Target, threonine aldolase from Hyphomicrobiales: MIFSSDNWSGAAQFDAYFAGDLWLNLARHANAMAAHLAEGITASKTSRLAWQADTNEVFAILKKDVAAKLRQRGAIFYDWPVPQDLDGSLAPDEGLHRLVTSFATRADDVDLFVSAC

Starting design, a 92-residue minibinder: DDDDDDDKLKELEKAMKSMFNILALYLNKDIMIRFFKRLKKSLKNFAKRNGGEASADMKIEEDGGKVSITFELSVRRNGKEFHFELVVEIEQ

Predicted complex (target, then binder):
Amino acid sequence: MIFSSDNWSGAAQFDAYFAGDLWLNLARHANAMAAHLAEGITASKTSRLAWQADTNEVFAILKKDVAAKLRQRGAIFYDWPVPQDLDGSLAPDEGLHRLVTSFATRADDVDLFVSAC
Amino acid sequence: DDDDDDDKLKELEKAMKSMFNILALYLNKDIMIRFFKRLKKSLKNFAKRNGGEASADMKIEEDGGKVSITFELSVRRNGKEFHFELVVEIEQ
Repeated sequence: MIFSSDNWSGAAQFDAYFAGDLWLNLARHANAMAAHLAEGITASKTSRLAWQADTNEVFAILKKDVAAKLRQRGAIFYDWPVPQDLDGSLAPDEGLHRLVTSFATRADDVDLFVSAC
Repeated sequence: DDDDDDDKLKELEKAMKSMFNILALYLNKDIMIRFFKRLKKSLKNFAKRNGGEASADMKIEEDGGKVSITFELSVRRNGKEFHFELVVEIEQ
């Protein structure tokens, strides 16, 4: 996840988010933010997608210094094992990262992330 | 109308996957089960409002600190049946 939600507590908060069809709208927002993020990474000078995004997951190939800068700025995301079909396509200073957007992700958050790419 | 139904079901599948990705970052198994119960009800209501039927089932497998949750979902409407399978893995 590139941004965390603080103060999540207990299952009662999740019950409210899942009332009726509200969860569909929350997921649609997360997917829109992931598409926005993927577009920004694709247009960036140093970063690229490992494959096309189609949910709220974005798999990005970032240079290690870019990833460190993003984490210093407060982005939270995980390293991802490089699959065999991509083995050898990453430079030694690159890593594969799983970026996850949520219903709390804002376009400004995405723009800030992309600005370091 | 049939193309609209296919697009709605594909959007529903993507939304379910995305919501589980979010929940897996914050959650344990119990919260995933609560979400599944709501998802199952929401899917059945969606199918009923569109003149159809829906079924949903969940399988949970725990192995060595990993929890694998498999959802099998089917929607039948106007003689057409759509089947979706979703697998979510949670590391603990």

The site is largely helical. The target presents aromatic side chains at Trp8, Phe14, Phe18, Trp23 and Phe103, polar ones at Asn31, Thr55 and Asn56, and charges at Asp15, Asp21 and Arg28. The binder meets it with its first two helices. Every structure and outcome here is a computed estimate, and none has been measured. Each trial makes one or more replacements in the incumbent, the best binder so far.

Trial 1, Ile22Leu, is a predicted loss. Binder Ile22 in helix 1 rests against target Ser102 and Phe103, whereas the leucine variant cannot be placed reliably. Only the branching of the side chain changes, which suggests that shape matters here as well as hydrophobicity.

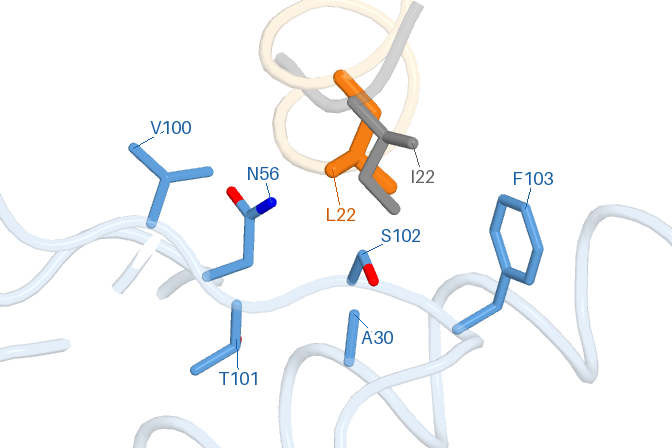
Ile22Leu near target Asn56, Ser102 and Phe103, with the old side chain in gray, the new one in orange and target residues in blue. Dashes in these pictures mark polar contacts in a single prediction; the discussion ignores those that don't recur across predictions.

Trial 2, Ser18His+Arg49Lys, scores below the incumbent. In helix 1, binder Ser18 hydrogen-bonds to target Asn31 and Asn56, while in helix 2 Arg49 forms a salt bridge with target Asp21. The variant's position is uncertain. Histidine may be too bulky, or lysine a poorer partner for the aspartate, but the two effects cannot be separated.

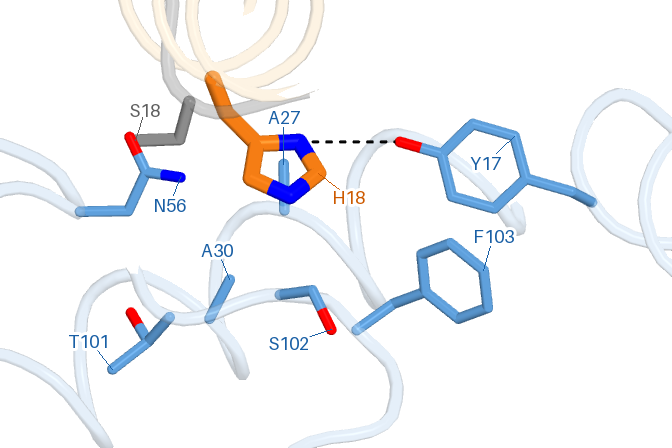
Ser18His beside target Ala27, Ala30 and Asn56.

In trial 3, Leu39Glu, predicted binding is weaker. Binder Leu39 in helix 2 lies against target Trp23, and with glutamate no dependable binding mode emerges. Burying a carboxylate against the indole ring is probably costly.

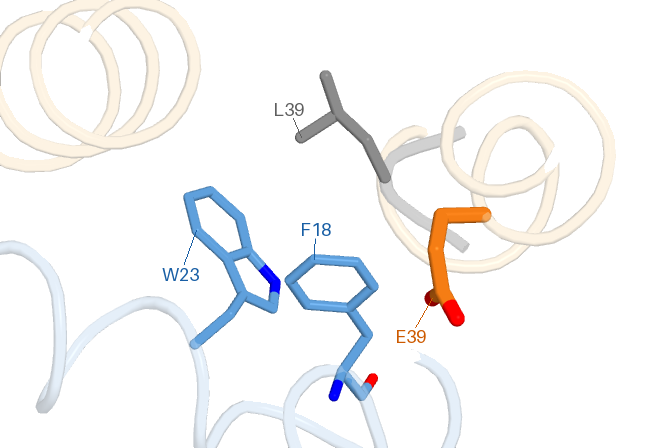
Leu39Glu near target Phe18 and Trp23, with the variant laid onto the earlier design's pose.

With trial 4, Ser18Thr, the modelled interface improves. Threonine keeps the hydrogen bond to target Asn31, gives up those to Asn56, and fits against Ala27, Asn31 and Asn56. Binder Met19 also reaches target Phe103. The extra methyl group seems to fill a small space, repaying the lost polar bonds. Thr18 is carried forward.

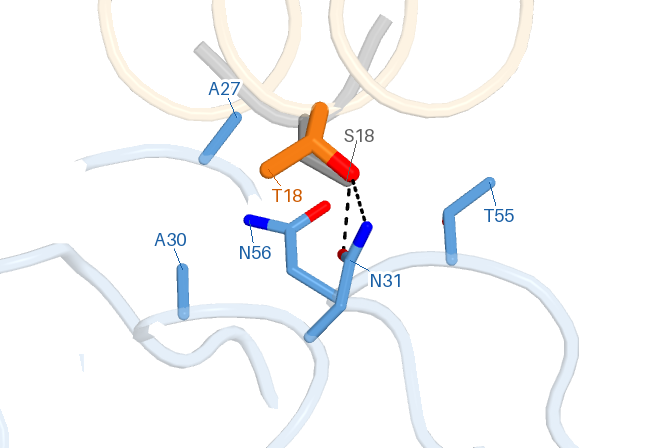
Ser18Thr among target Ala27, Asn31 and Asn56.

Trial 5, Ile22His+Tyr26Val, brings a large predicted loss. In the incumbent, binder Ile22 contacts target Ser102 and Phe103, and Tyr26, further along helix 1, contacts target Trp8. The variant has no trustworthy placement. A polar ring at 22 fits the earlier hint that this position is selective, but losing the aromatic ring at 26 could matter as much.

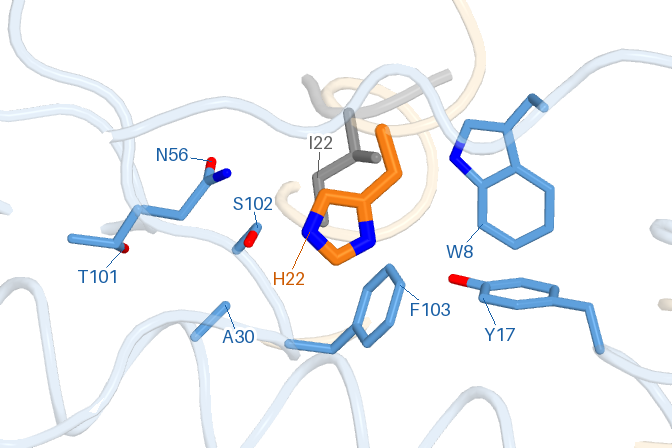
Ile22His near target Trp8, Ser102 and Phe103.

Trial 6, Arg38Ile, is predicted to stabilize the complex. Both side chains at this helix 2 position lean on target Phe18. Isoleucine presumably covers the ring without bringing a flexible, charged group to a nonpolar surface. Ile38 joins the incumbent.

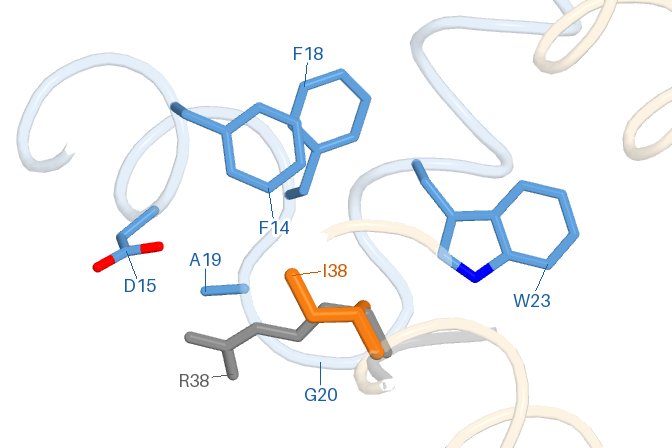
Arg38Ile beside target Phe14, Phe18 and Trp23.

In trial 7, Phe46Glu+Val88Glu, the modelled interface deteriorates. Neither binder position, in helix 2 and strand 3 respectively, touches the target consistently before or after, and Ile38 even gains contact with target Phe14. The contacts do not explain the loss, though the new charges might disturb the binder's own fold.

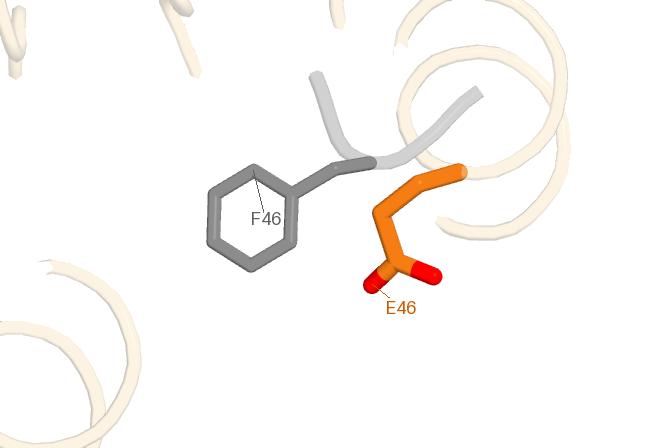
Phe46Glu, with no target residue close enough to draw.

Trial 8, Arg34Ile+Ser42Ala, scores far below the incumbent. In helix 2, binder Arg34 lies on target Phe14 and forms a salt bridge with Asp15, while Ser42 hydrogen-bonds to target Asp21 and Trp23. Neither new side chain can make those polar bonds, and the variant's position becomes unreliable. Either replacement could be responsible.

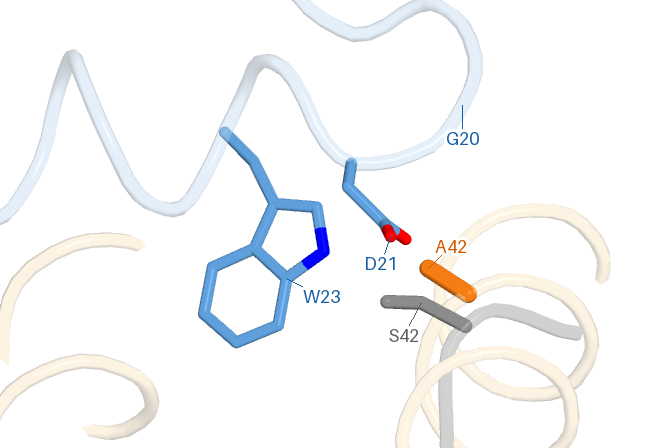
Ser42Ala near target Gly20, Asp21 and Trp23, with the variant laid onto the earlier design's pose.

Trial 9, Arg34Ile alone, weakens predicted binding. Isoleucine only grazes target Ala11, in place of arginine's contacts with Phe14 and Asp15. The binder shifts, and its Phe35 leaves target Phe14 and Trp23. Arginine thus appears to hold helix 2 in place. The loss is smaller than in trial 8, suggesting that Ser42Ala added to the damage there.

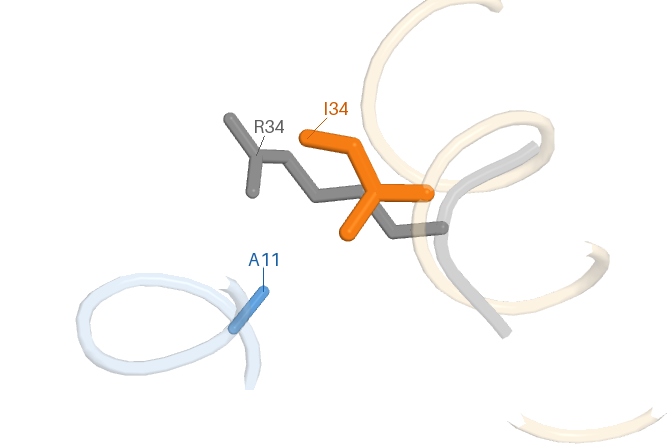
Arg34Ile near target Ala11, with the old binder laid onto the new pose.

Trial 10, Glu11Asp+Leu25Lys, is predicted to destabilize the complex. In helix 1, binder Asp11 preserves the salt bridge to target Arg28. Leu25 touches target Met1 and Val100, but lysine merely brushes Asp6. Binder Lys14 also loses target Asp54 and Thr55, although contacts form elsewhere. Removing the hydrophobic contact at 25 is a plausible cause, but neither replacement is tested alone.

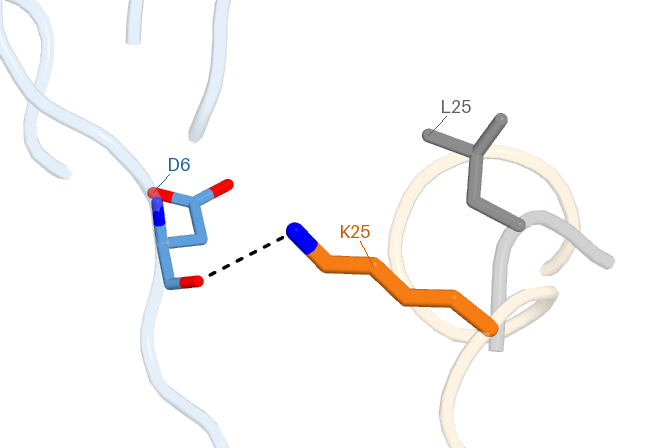
Leu25Lys near target Asp6, with the old binder laid onto the new pose.

Trial 11, Ile31Glu, gives a predicted loss. Binder Ile31 in helix 2 sits against target Phe14, while glutamate finds no lasting partner. Binder Leu27 picks up that ring and Leu43 reaches target Trp23, but Ala15 and Phe35 both lose Trp23. A charge seems poorly suited to this edge of the aromatic patch.

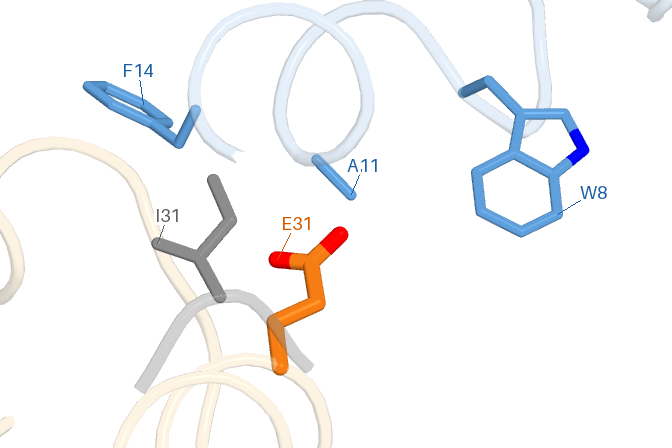
Ile31Glu near target Trp8, Ala11 and Phe14.

Trial 12, Glu13Ile+Ala15Gly, scores above the incumbent. Both positions are in helix 1, and 13 has no persistent target contact in either form. Binder Ala15 rests on target Trp23, whereas glycine only skims Trp23, Leu24 and Ala27. Binder Leu12 now reaches target Leu24, and Ile38 adds Phe14 and Trp23, while Phe35 loses Phe14 and Ser42 loses its hydrogen bonds. Removing the methyl group may let the helices settle differently, but the credit belongs to the pair. Both are carried forward.

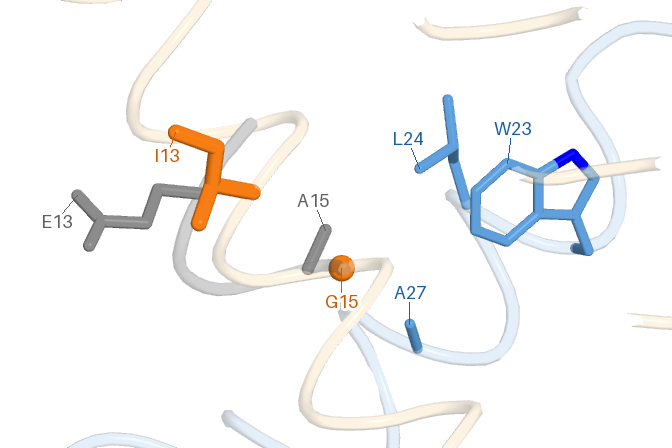
Glu13Ile+Ala15Gly, with target Trp23, Leu24 and Ala27.

Trial 13 applies Arg34Ile to this new incumbent, and predicted binding is much weaker. Binder Arg34 now hydrogen-bonds to the backbone of target Trp8 and Ser9 and lies along Ala11 and Phe14. Isoleucine retains only Phe14. The arginine's polar partners have changed since trial 9, yet in both settings its reach and ability to donate hydrogen bonds seem to matter.

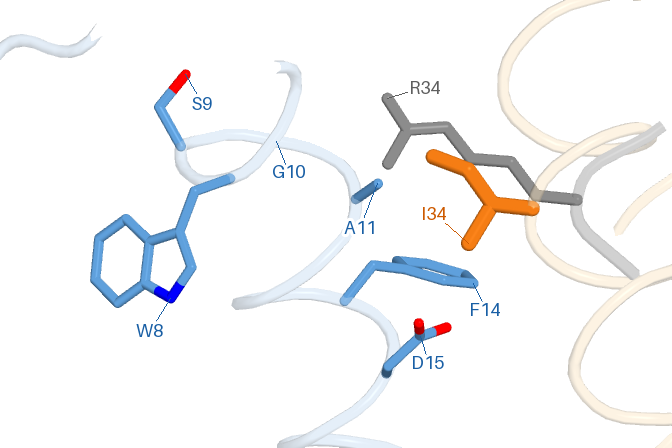
Arg34Ile near target Trp8, Ser9, Ala11 and Phe14.

In trial 14, Phe46Glu, the modelled interface deteriorates sharply. Position 46 again makes no regular contact with the target, but binder Arg34 and Ile38 both lose target Phe14, and Ile38 also loses Trp23. Binder Leu23 gains Phe14. The effect appears indirect, perhaps because Phe46 supports helix 2 from within the binder.

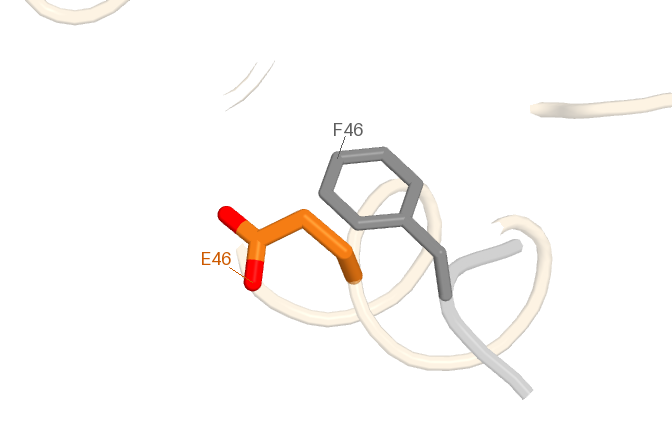
Phe46Glu, with no target residue within drawing range.

Trial 15, Asn21Ser, is a large predicted loss. Binder Asn21 in helix 1 hydrogen-bonds to target Thr55 and Asn56 and touches Glu57. Serine makes only glancing contact with Asn56, Glu57, Arg98 and Val100, and the salt bridge from binder Glu11 to target Arg28 disappears. Although polar, serine is probably too short to stand in for the amide.

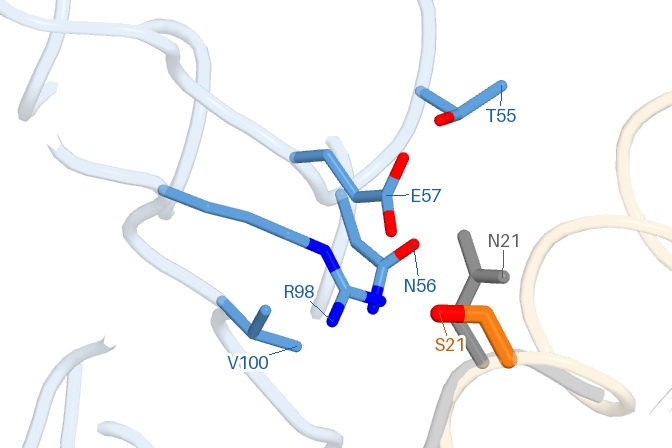
Asn21Ser near target Thr55, Asn56, Glu57 and Arg98.

Trial 16, Tyr26Phe+Arg34Ile, is predicted to destabilize the complex greatly. Binder Tyr26 hydrogen-bonds to the backbone of target Phe3 and touches Phe3 and Ser4. Phenylalanine contacts Phe3 and Trp8 but lacks the hydroxyl for that bond. Ile34 loses arginine's backbone bonds and scarcely reaches target Asp15. Since Arg34Ile alone already causes a large loss, the value of the hydroxyl remains unknown.

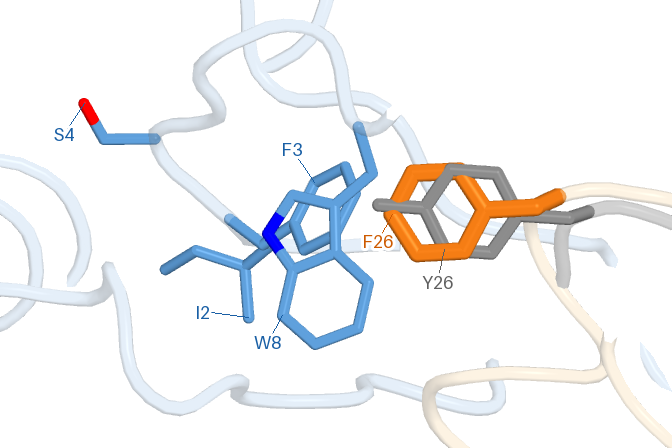
Tyr26Phe near target Phe3, Ser4 and Trp8.

Trial 17, Phe35His, scores far below the incumbent. Binder Phe35 in helix 2 nestles against target Phe18 and Trp23. Histidine keeps Phe18 but leaves Trp23, touching Phe14 and hydrogen-bonding to Asp15 and the Ala11 backbone. Binder Arg34 meanwhile loses target Ala11 and Phe14. The new hydrogen bonds apparently cannot make up for a nonpolar ring among the target's aromatics.

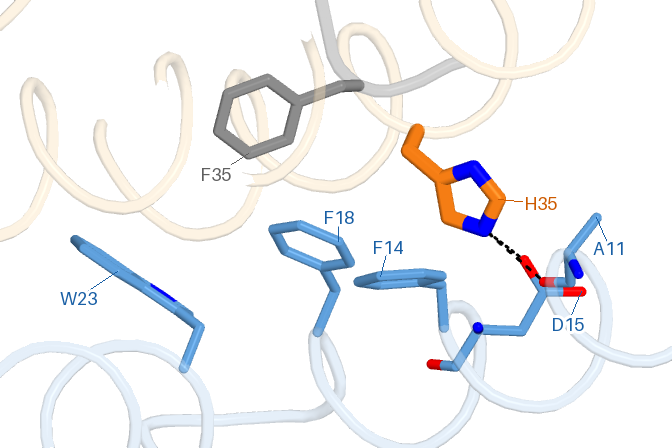
Phe35His among target Ala11, Asp15, Phe18 and Trp23.

With trial 18, Arg34Phe, predicted binding is far weaker. Phenylalanine contacts target Phe14 and Phe18 but cannot bond to the backbone of Trp8 and Ser9, and binder Ile38 loses Phe14. Like isoleucine, it supplies only nonpolar surface where a polar tip seems to be needed.

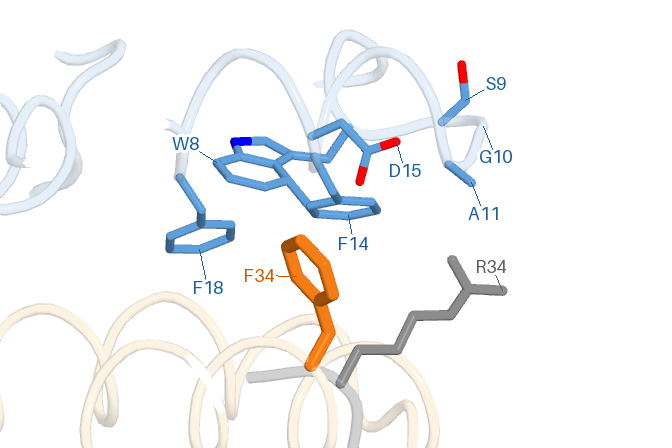
Arg34Phe near target Trp8, Ser9, Phe14 and Phe18.

The best design overall comes from trial 12 and carries Glu13Ile+Ala15Gly+Ser18Thr+Arg38Ile. It scores far above the starting design, and its interface is predicted with confidence.

Final design: DDDDDDDKLKELIKGMKTMFNILALYLNKDIMIRFFKILKKSLKNFAKRNGGEASADMKIEEDGGKVSITFELSVRRNGKEFHFELVVEIEQ

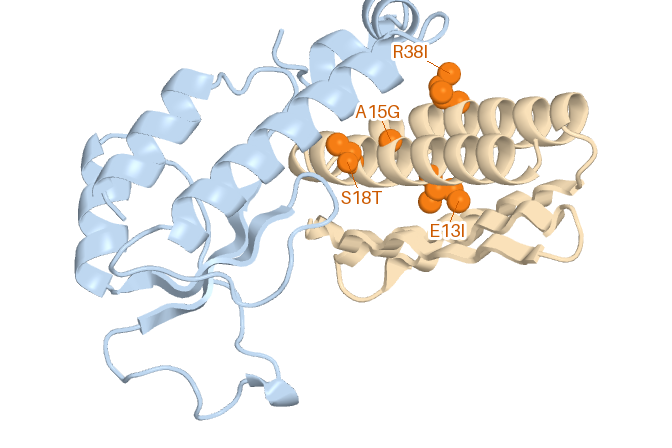
The whole final complex, with the target in pale blue, the binder in pale orange and side chains that differ from the start as orange spheres.

Against this target, the predictions favor a hydrophobic face held by a few well-placed polar groups. Binder Ile31, Phe35, Ile38 and Leu39, together with Met19 and Leu23, cover target Trp8, Phe14, Phe18 and Trp23. Binder position 22 prefers isoleucine even to leucine against target Ser102 and Phe103. Glycine at binder position 15 is favored in combination with Ile13, while the support for keeping Leu25 and Tyr26 comes only from paired replacements.

Among the binder's polar positions, the predictions favor a small threonine at 18 beside target Asn31, asparagine at 21 for target Thr55 and Asn56, and arginine at 34 to reach the backbone of target Trp8 and Ser9. They disfavor charged or polar side chains at 31, 35 and 39, a shorter one at 21, and nonpolar ones at 34. They also disfavor glutamate in place of binder Phe46, even though that position has no consistent contact with the target.